Binder design notes: an antibody Fv against an archaeal pentapeptide repeat-containing protein

Target, pentapeptide repeat-containing protein: MEIEQHGKTYEIKPGADLKGANLERADLKGANLERADLLGADLYFANLKEADLRGADLQEANLLGANLKGAYLEEADLEGANLYGAYLEEADLLGANLKEADLREANLFLANLYLADLYRANLYLADLYRANLREADLKEANLEGANLEGANLEGAVLEGAHLKEANLEGAHLEDILYSTETQYSEGSILDNYIKRQPER
Starting binder, heavy chain then light chain: VH: EVQLVESGGGLVQPGGSLRLSCAASGFTISDYRMHWVRQAPGKGLEWVAYIRAKSGVTSYADSVKGRFTISADTSKNTAYLQMNSLRAEDTAVYYCARDEVGLGNSFLYWGQGTLVTVSS VL: DIQMTQSPSSLSASVGDRVTITCRASQSIFIDVAWYQQKPGKAPKLLIYSDNKLLSGVPSRFSGSRSGTDFTLTISSLQPEDFATYYCQQGFNTPFGATFGQGTKVEIK

In silico complex, binder last:
Amino acid sequence: MEIEQHGKTYEIKPGADLKGANLERADLKGANLERADLLGADLYFANLKEADLRGADLQEANLLGANLKGAYLEEADLEGANLYGAYLEEADLLGANLKEADLREANLFLANLYLADLYRANLYLADLYRANLREADLKEANLEGANLEGANLEGAVLEGAHLKEANLEGAHLEDILYSTETQYSEGSILDNYIKRQPER
Amino acid sequence: EVQLVESGGGLVQPGGSLRLSCAASGFTISDYRMHWVRQAPGKGLEWVAYIRAKSGVTSYADSVKGRFTISADTSKNTAYLQMNSLRAEDTAVYYCARDEVGLGNSFLYWGQGTLVTVSS
Amino acid sequence: DIQMTQSPSSLSASVGDRVTITCRASQSIFIDVAWYQQKPGKAPKLLIYSDNKLLSGVPSRFSGSRSGTDFTLTISSLQPEDFATYYCQQGFNTPFGATFGQGTKVEIK
């Protein structure tokens, strides 16, 4: 598959070299980009619905407002990526590297984040309704105001995470790891859960 | 304690070159985006460039593209700005800064700045 | 590219006055704004991030707000130490950089 963007032709295939590519608003729906090199690529408002991005290098990529609904992102490297306002409903992010990713206002409705690394990620106002965050690393992540209603946080690492004003109604909090640095609202579900734990 | 210390500013003729350094302590620069921001005398702040040393990704303001190069030496925990083909309008105090993803990519930590004067 | 238009360019006010500084963004979605204070000869200092979040240690007389593309910094009761220049910033947005407003100099009379 080939696409033309801004006078340049890009080959879309597994393992493609798309480093720094200008793919702004590109139609990549269902594209096979497994293990592609998208380091620093511009995917602003791109359509990646149901695209195969397994193991792709998306470090520092611009995915602001991109459509990633149902995308396959297992083990993708998204460290430092801009996913502000991205559509990630039902995306599979199993084991993805999202360290320092910007996920403000991202829609992660029903997303699979099992074992994802979200260390210091920004999830301010993100929608994580019923997302699978089992064993996710959320150490020092910003989850202020996020919707975690019904989310599975079993075994998640919340040390130093910021959860003030987060909606945790119905969330599964079994075996979470937390610290004195973890921030949450007084009287919240997390506050009540922590108060009921044995001494550490 | 996070600290950023710029050095390498000075007087240079138009068309000349200068290299600025930003020595970081209290954190590992490869884990962050490092930026240069400049301020001409009596003027506002202008973003110049960034680097993410871990990945090698860089970006530049249009006003400096092709003339300035940002780099990093992770073994020295130092970012650099190589400035070539300098012009009078490049006269400014140059700050390095670290952005904070958790603070909406704002700049919490700044250096003290180093003055570059481009004058014949 | 996002442009930030800041107003006024300067103002004079008395200790105790309420001061309001405005930035207008060229786009209304997928942005938020930080506010900085800068005193002569010093680096800028972050006050507010994400439109209205007060950085720890910043006095509560500082507040931020947003209405559409208009972002406002308010100092509820100006103090002598608030004499400075203030900048708004749309946070860094890869690959296109960060954008600052032109600055507002606050002078105490």

Pentapeptide repeat proteins coil into a regular helix of stacked β-strands. The part of the target used here is a set of loops that mixes acidic residues (Glu60, Glu79, Glu100, Glu144), basic ones (Arg104, Arg120) and a scatter of Tyr, Leu and Asn. Binder residues carry the prefix H: for the heavy chain or L: for the light chain, and residues without a prefix belong to the target. Numbers simply run along each chain as shown, not by an antibody scheme.

Everything below, structures and outcomes alike, is computed; no assay stands behind it.

In the starting model, the heavy chain covers the acidic side. H:Arg33, H:Arg52 and H:Lys54 form salt bridges with Glu60 and Glu79, H:Tyr50 hydrogen-bonds to Glu60, and H:Val57 sits against Leu39 and Glu60. H:Glu100 pairs with Arg120. On the light chain, L:Asp32 pairs with Arg104 and L:Lys53 with Glu144, while L:Phe30 packs among Phe45, Leu64, Tyr84 and Gly85. Each round below changes one or more residues of the best design so far, called the reference.

Round 1 combines H:p.Gly104Phe, in the third heavy-chain loop, with L:p.Phe96Trp, in the third light-chain loop. H:Gly104 only grazes Arg104 and Asn122, and L:Phe96 has no steady contact with the target. The pair is favored by the calculation and becomes the reference. H:Phe104 now packs on Arg104 and Tyr124, and L:Trp96 on Tyr44. H:Tyr32 loses its contacts with Arg120, while H:Arg52 gains a salt bridge with Glu100. Added aromatic surface facing target side chains probably helps, but the round cannot say which replacement matters more.

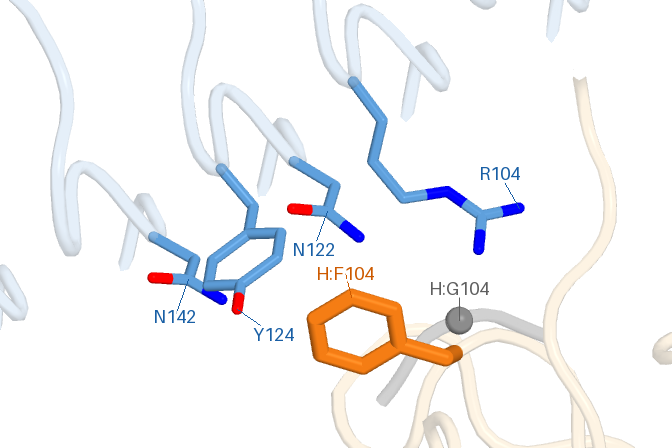
Close-up of H:p.Gly104Phe, old side chain gray, new one orange, with the target's Arg104, Asn122, Tyr124 and Asn142 in blue. The close-ups each come from a single predicted structure, whose polar contacts are dashed; some don't hold up in repeat predictions, and the text doesn't count them.

Round 2 makes three replacements: H:p.Ser55Lys, L:p.Phe30Trp and L:p.Thr94Trp. H:Ser55 makes only light contact with Leu39, Gln59 and Glu60, L:Phe30 fills the pocket around Phe45, Leu64, Tyr84 and Gly85, and L:Thr94 hydrogen-bonds to Asn62 through its backbone. Binding is predicted to weaken greatly, and the reference stays. The model no longer settles on a trustworthy placement, so there are no new contacts to read. Two large Trp side chains may simply be too bulky here, though the blame cannot be divided among the three.

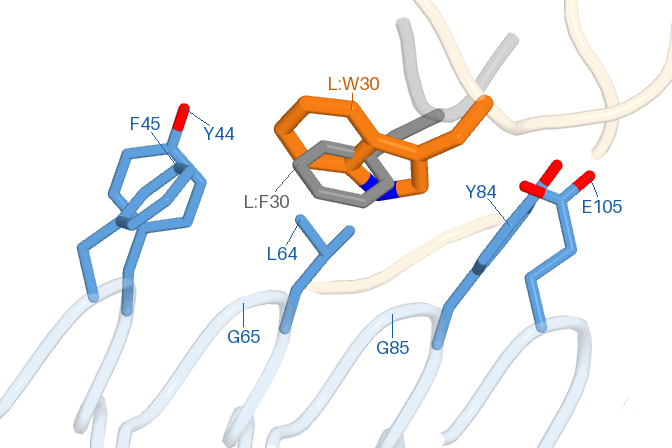
Close-up of L:p.Phe30Trp, the variant laid onto the earlier design's pose, with the target's Tyr44, Phe45, Leu64, Gly65, Tyr84, Gly85 and Glu105.

Round 3 brings together H:p.Ser55Asn, L:p.Pro95Tyr and L:p.Trp96Tyr. In the reference, H:Ser55 still touches the target only lightly, L:Pro95 packs on Asp42 and Asn62, and L:Trp96 packs on Tyr44. The trio outperforms the reference in silico and replaces it. H:Asn55 packs on Leu39, L:Tyr95 reaches Glu24, with a hydrogen bond, as well as Asp42, Tyr44 and Asn62, and L:Tyr96 hydrogen-bonds to Tyr44. Some contacts go: L:Asn93 loses its hydrogen bond to Asn82, and L:Phe30 its packing on Gly85. Tyr can offer both a ring and a hydroxyl to a partly polar surface, which may help, but no single replacement earns the credit.

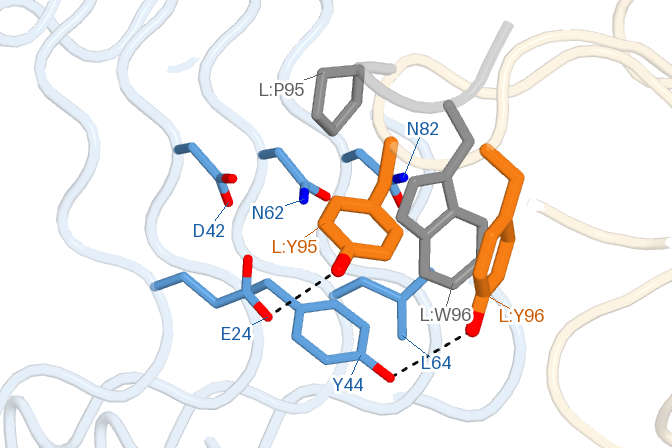
Close-up of L:p.Pro95Tyr and L:p.Trp96Tyr, with the target's Glu24, Asp42, Tyr44, Asn62, Leu64 and Asn82.

Round 4 tests L:p.Phe92Ala alone. L:Phe92 lies in the third light-chain loop but has no steady contact with the target. The modelled interface deteriorates, and the reference is kept. L:Ala92 does gain contacts, a backbone hydrogen bond to Asn82 and packing on Tyr84, but L:Tyr95 loses its hold on Glu24 and Tyr44. A plausible inference is that the large Phe side chain supports the loop from within.

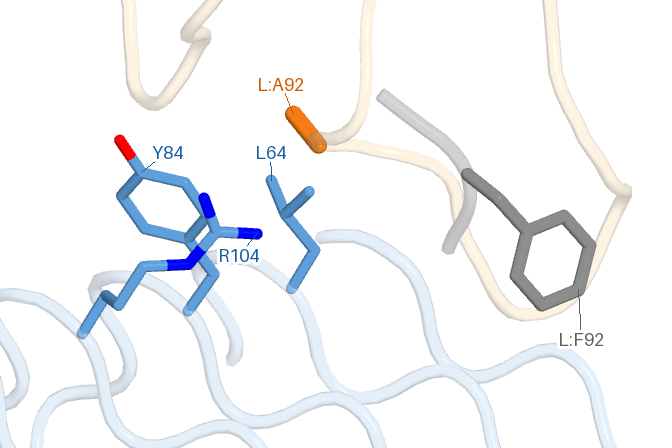
Close-up of L:p.Phe92Ala, the old binder laid onto the new pose, with the target's Leu64, Tyr84 and Arg104.

Round 5 is H:p.Phe104Tyr, which adds only a hydroxyl. H:Phe104 packs on Arg104, Asn122 and Tyr124. The replacement is predicted to be very damaging and is dropped. H:Tyr104 keeps Arg104 and Asn122 and gains a hydrogen bond to Asn142, yet packing on Tyr124 disappears, both its own and that of L:Lys53. The lost contact around Tyr124 seems to cost more than the new hydrogen bond returns.

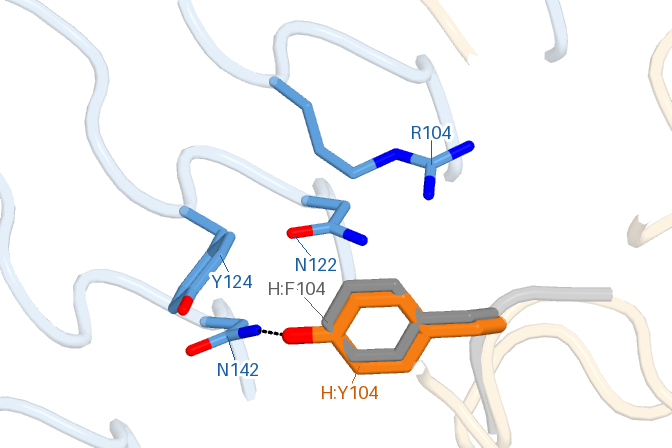
Close-up of H:p.Phe104Tyr, with the target's Arg104, Asn122, Tyr124 and Asn142.

Round 6 turns to L:p.Ile29Glu, in the first light-chain loop. L:Ile29 has no steady contact with the target. The change is predicted to be tolerated, with essentially no difference in outcome, and the reference is not replaced. L:Glu29 makes no steady contact either, which fits a position outside the interface proper.

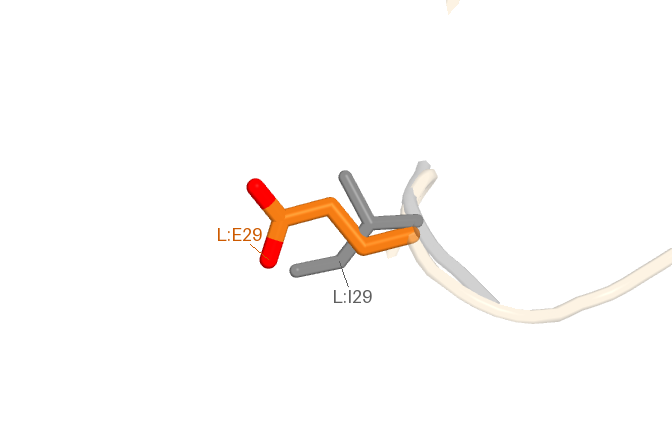
Close-up of L:p.Ile29Glu, with no target residue near enough to be drawn.

Round 7 pairs H:p.Tyr50Leu with H:p.Phe104Tyr. H:Tyr50 hydrogen-bonds to Glu60, and H:Phe104 packs on Arg104, Asn122 and Tyr124. The pair underperforms badly in silico, so the reference stands. No dependable binding pose emerges. Leu cannot replace the side-chain hydrogen bond to Glu60, but H:p.Phe104Tyr is already very damaging by itself, so the share due to position 50 remains unknown.

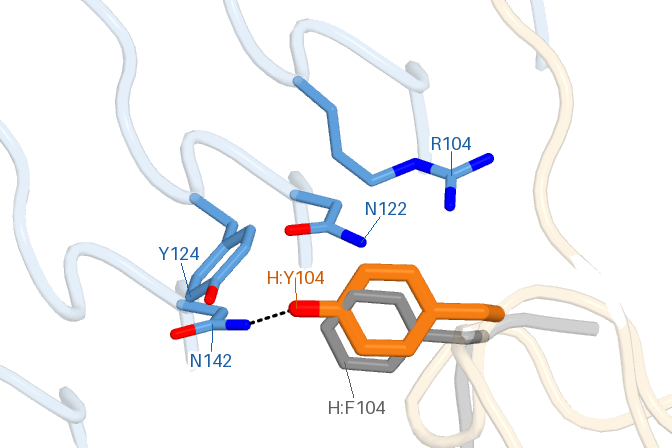
Close-up of H:p.Phe104Tyr in this pair, with the target's Arg104, Asn122, Tyr124 and Asn142.

Round 8 trims a side chain with H:p.Val57Ala. H:Val57, in the second heavy-chain loop, packs on Leu39, Gly40 and Glu60. Binding is predicted to weaken, and the reference is unchanged. H:Ala57 keeps only Glu60, and a new hydrogen bond from H:Asn55 to Gln59 does not make up the difference. The smaller side chain likely leaves too little nonpolar surface against Leu39.

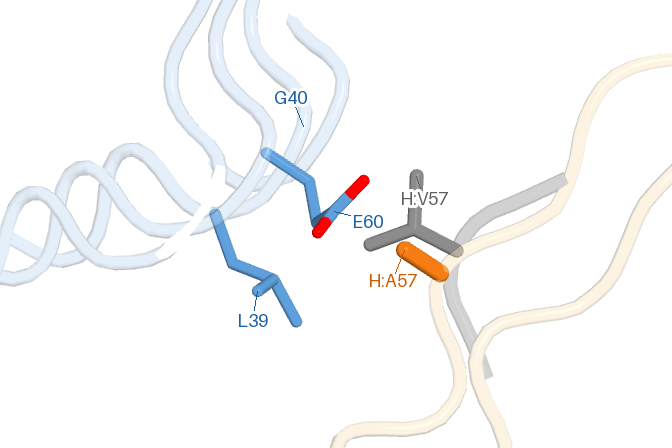
Close-up of H:p.Val57Ala, with the target's Leu39, Gly40 and Glu60.

Round 9 is H:p.Arg33Gln. H:Arg33, in the first heavy-chain loop, forms a salt bridge with Glu60 and a hydrogen bond to the backbone of Gly80. The replacement is strongly disfavored by the calculation and goes no further. The binder loses its well-defined place on the target. Gln is polar but uncharged, so it cannot form the salt bridge with Glu60, the likeliest reason for the drop.

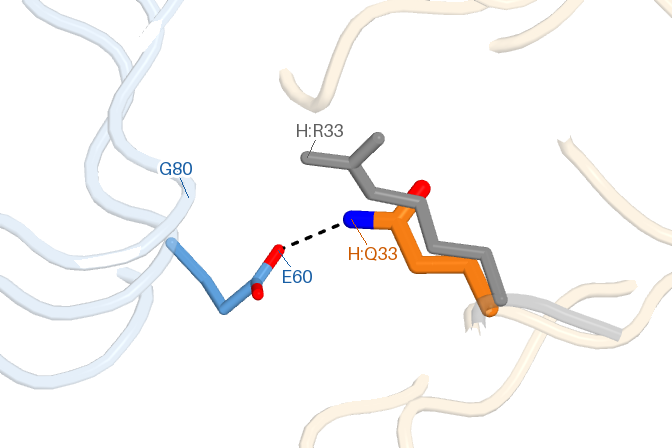
Close-up of H:p.Arg33Gln, with the target's Glu60 and Gly80.

Round 10 joins H:p.Arg33Ser to L:p.Tyr95Leu. H:Arg33 holds Glu60 and Gly80 as before, while L:Tyr95 hydrogen-bonds to Glu24 and packs on Glu24, Asp42, Tyr44 and Asn62. The modelled interface deteriorates severely, leaving the reference in place. Again the prediction offers no reliable pose. Loss of the positive charge at H:33 is a sufficient explanation, given the previous round, so little can be concluded about Leu at L:95.

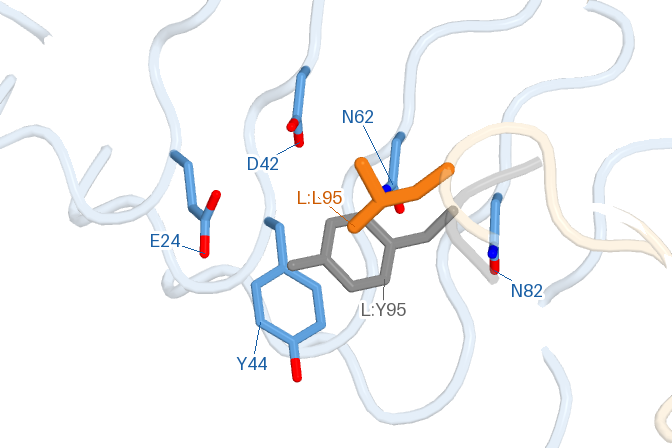
Close-up of L:p.Tyr95Leu, with the target's Glu24, Asp42, Tyr44, Asn62 and Asn82.

Round 11 has three replacements, H:p.Asn105Gly, L:p.Phe92Ala and L:p.Tyr96Trp. H:Asn105 is only in light contact with Asp102, L:Phe92 has no steady contact, and L:Tyr96 hydrogen-bonds to Tyr44. The set is predicted to be very damaging and is not adopted. The complex cannot be placed with confidence. L:p.Phe92Ala is unfavorable alone, but less so than this, and the rest of the loss cannot be assigned.

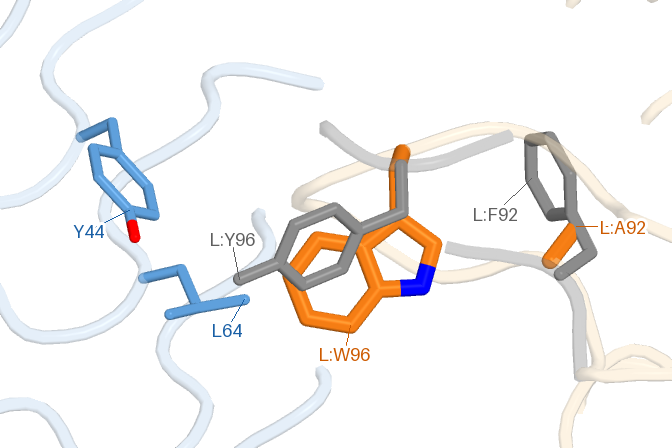
Close-up of L:p.Tyr96Trp and L:p.Phe92Ala, the variant laid onto the earlier design's pose, with the target's Tyr44 and Leu64.

Round 12 is L:p.Asn93Asp, a swap of similar size that brings a negative charge. L:Asn93 lies lightly against Leu64 and Asn82. The change is disfavored by the calculation, and the reference carries on. L:Asp93 touches the same two residues just as lightly, so the contacts do not explain the loss; the added charge is the obvious suspect.

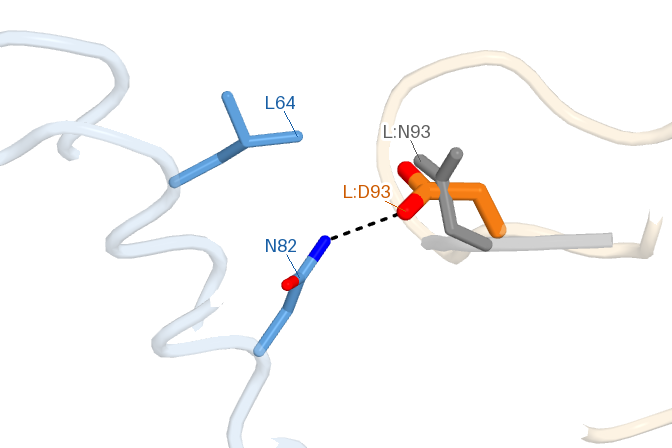
Close-up of L:p.Asn93Asp, with the target's Leu64 and Asn82.

Round 13 couples H:p.Phe104Gly with L:p.Thr94Asn. H:Phe104 packs on Arg104, Asn122 and Tyr124, and L:Thr94 makes slight contact with Glu60, Ala61, Asn62 and Asn82. Together they underperform the reference, which is retained. L:Asn94 now hydrogen-bonds to the backbone of Glu60 and to Asn82, and H:Tyr32 regains Arg120, but H:Gly104 is left with only faint contact. The missing aromatic ring may outweigh these gains, though the two replacements are not separated.

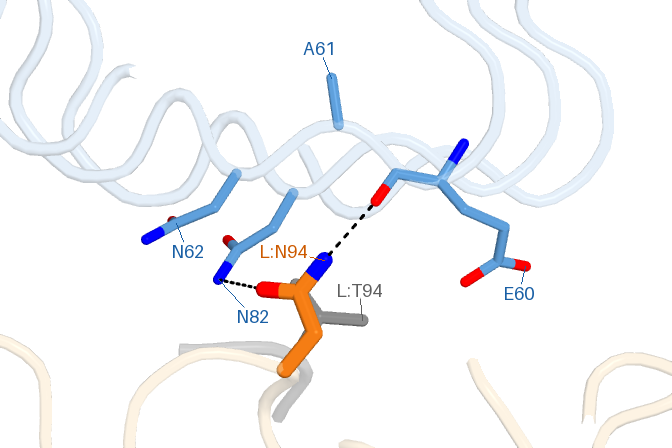
Close-up of L:p.Thr94Asn, with the target's Glu60, Ala61, Asn62 and Asn82.

Round 14 returns to the light chain with L:p.Asn93Arg. L:Asn93 still rests lightly near Leu64 and Asn82. Binding is predicted to weaken greatly, and the replacement is discarded. No convincing arrangement of the complex results. Arg is much longer than Asn and charged, and either property could be at fault.

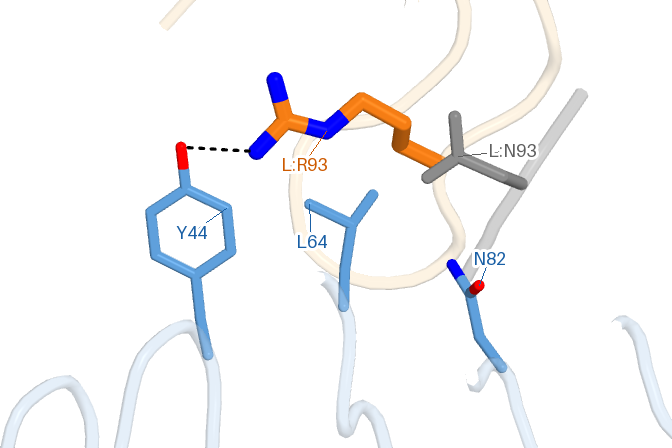
Close-up of L:p.Asn93Arg, with the target's Tyr44, Leu64 and Asn82.

Round 15 combines H:p.Asn55His, L:p.Thr94Ser and L:p.Tyr96Trp. H:Asn55 packs on Leu39, L:Thr94 makes its slight contacts, and L:Tyr96 hydrogen-bonds to Tyr44. The modelled interface deteriorates, and the reference holds. H:His55 gains packing on and a hydrogen bond to Gln59, whereas L:Trp96 shifts to Leu64 and the hydrogen bond to Tyr44 is gone. That loss may contribute, but the three changes cannot be told apart.

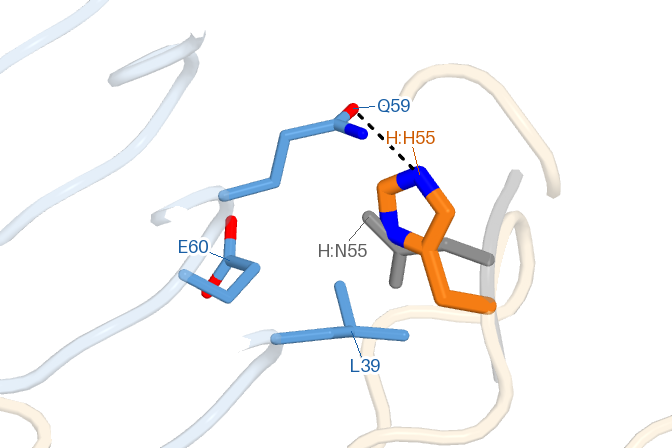
Close-up of H:p.Asn55His, with the target's Leu39, Gln59 and Glu60.

Round 16 is L:p.Tyr95Ala alone. L:Tyr95 hydrogen-bonds to Glu24 and packs on Glu24, Asp42, Tyr44 and Asn62. The replacement is predicted to be advantageous and gives the new reference. L:Ala95 packs on Tyr44 and Leu64, L:Asn93 recovers its hydrogen bond to Asn82, L:Phe30 regains Gly85, and L:Tyr96 adds packing on Tyr44. A small nonpolar residue may let its neighbors sit closer, worth more here than the Tyr's own contacts.

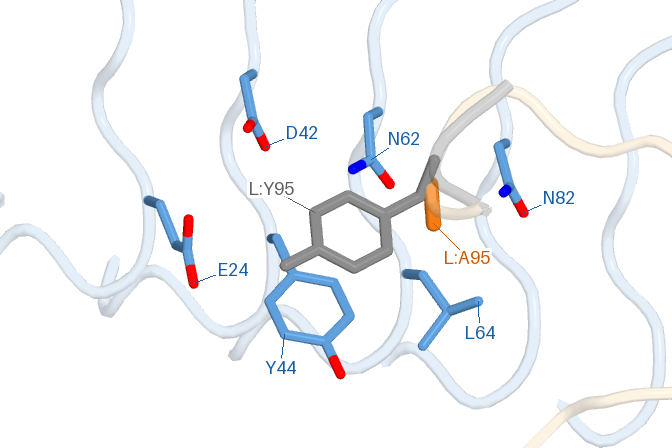
Close-up of L:p.Tyr95Ala, with the target's Glu24, Asp42, Tyr44, Asn62, Leu64 and Asn82.

Round 17 replaces an acidic residue, L:p.Asp32Tyr. L:Asp32, in the first light-chain loop, forms a salt bridge with Arg104. The change is predicted to be very damaging, and the reference stays. The binder shifts on the target, L:Tyr32 finds no steady partner, and H:Phe104 loses its packing on Asn122. Tyr has no negative charge to pair with Arg104, which probably explains much of the loss.

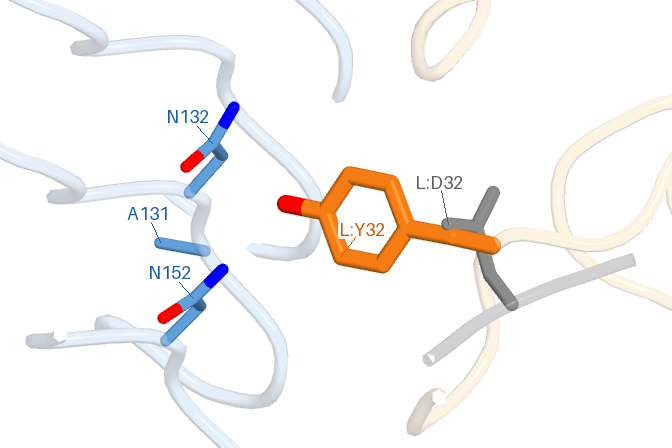
Close-up of L:p.Asp32Tyr, the old binder laid onto the new pose, with the target's Ala131, Asn132 and Asn152.

The best design overall is therefore the one from round 16. It differs from the start by H:p.Ser55Asn, H:p.Gly104Phe, L:p.Pro95Ala and L:p.Phe96Tyr, and is predicted to bind far better than the start, with a confidently modelled interface.

Final binder, heavy chain then light chain: VH: EVQLVESGGGLVQPGGSLRLSCAASGFTISDYRMHWVRQAPGKGLEWVAYIRAKNGVTSYADSVKGRFTISADTSKNTAYLQMNSLRAEDTAVYYCARDEVGLFNSFLYWGQGTLVTVSS VL: DIQMTQSPSSLSASVGDRVTITCRASQSIFIDVAWYQQKPGKAPKLLIYSDNKLLSGVPSRFSGSRSGTDFTLTISSLQPEDFATYYCQQGFNTAYGATFGQGTKVEIK

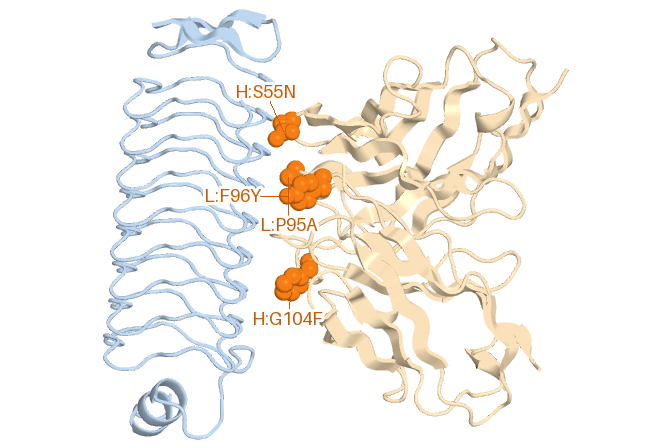
The whole final complex, target pale blue and binder pale orange, with the side chains that differ from the start as orange spheres.

What the predictions favor is a binder that matches this target's charges and fills the gaps between them with well-sized side chains. Positive charge belongs opposite Glu60, Glu79 and Glu100: H:Arg33 is the tested case, and losing its charge is very costly, while H:Arg52 and H:Lys54 make similar salt bridges but are never varied. A negative charge at L:32 suits Arg104, and L:Lys53, also untested, pairs with Glu144. H:104 favors Phe, since even the hydroxyl of Tyr is costly; Gly also does worse there, though only in company with another change. H:57 favors Val over the smaller Ala. In the third light-chain loop, Phe at L:92 is worth keeping despite its lack of target contact, L:93 favors neutral Asn over either charge tried, and L:95 favors small Ala over Tyr. Tyr at L:96, Asn at H:55, Phe at L:30 and Tyr at H:50 all look suitable, but their alternatives are tried only in combinations, so those preferences remain tentative. The things to avoid are removing a charge that has a partner, adding one at L:93, and trusting a new hydrogen bond to repay lost packing.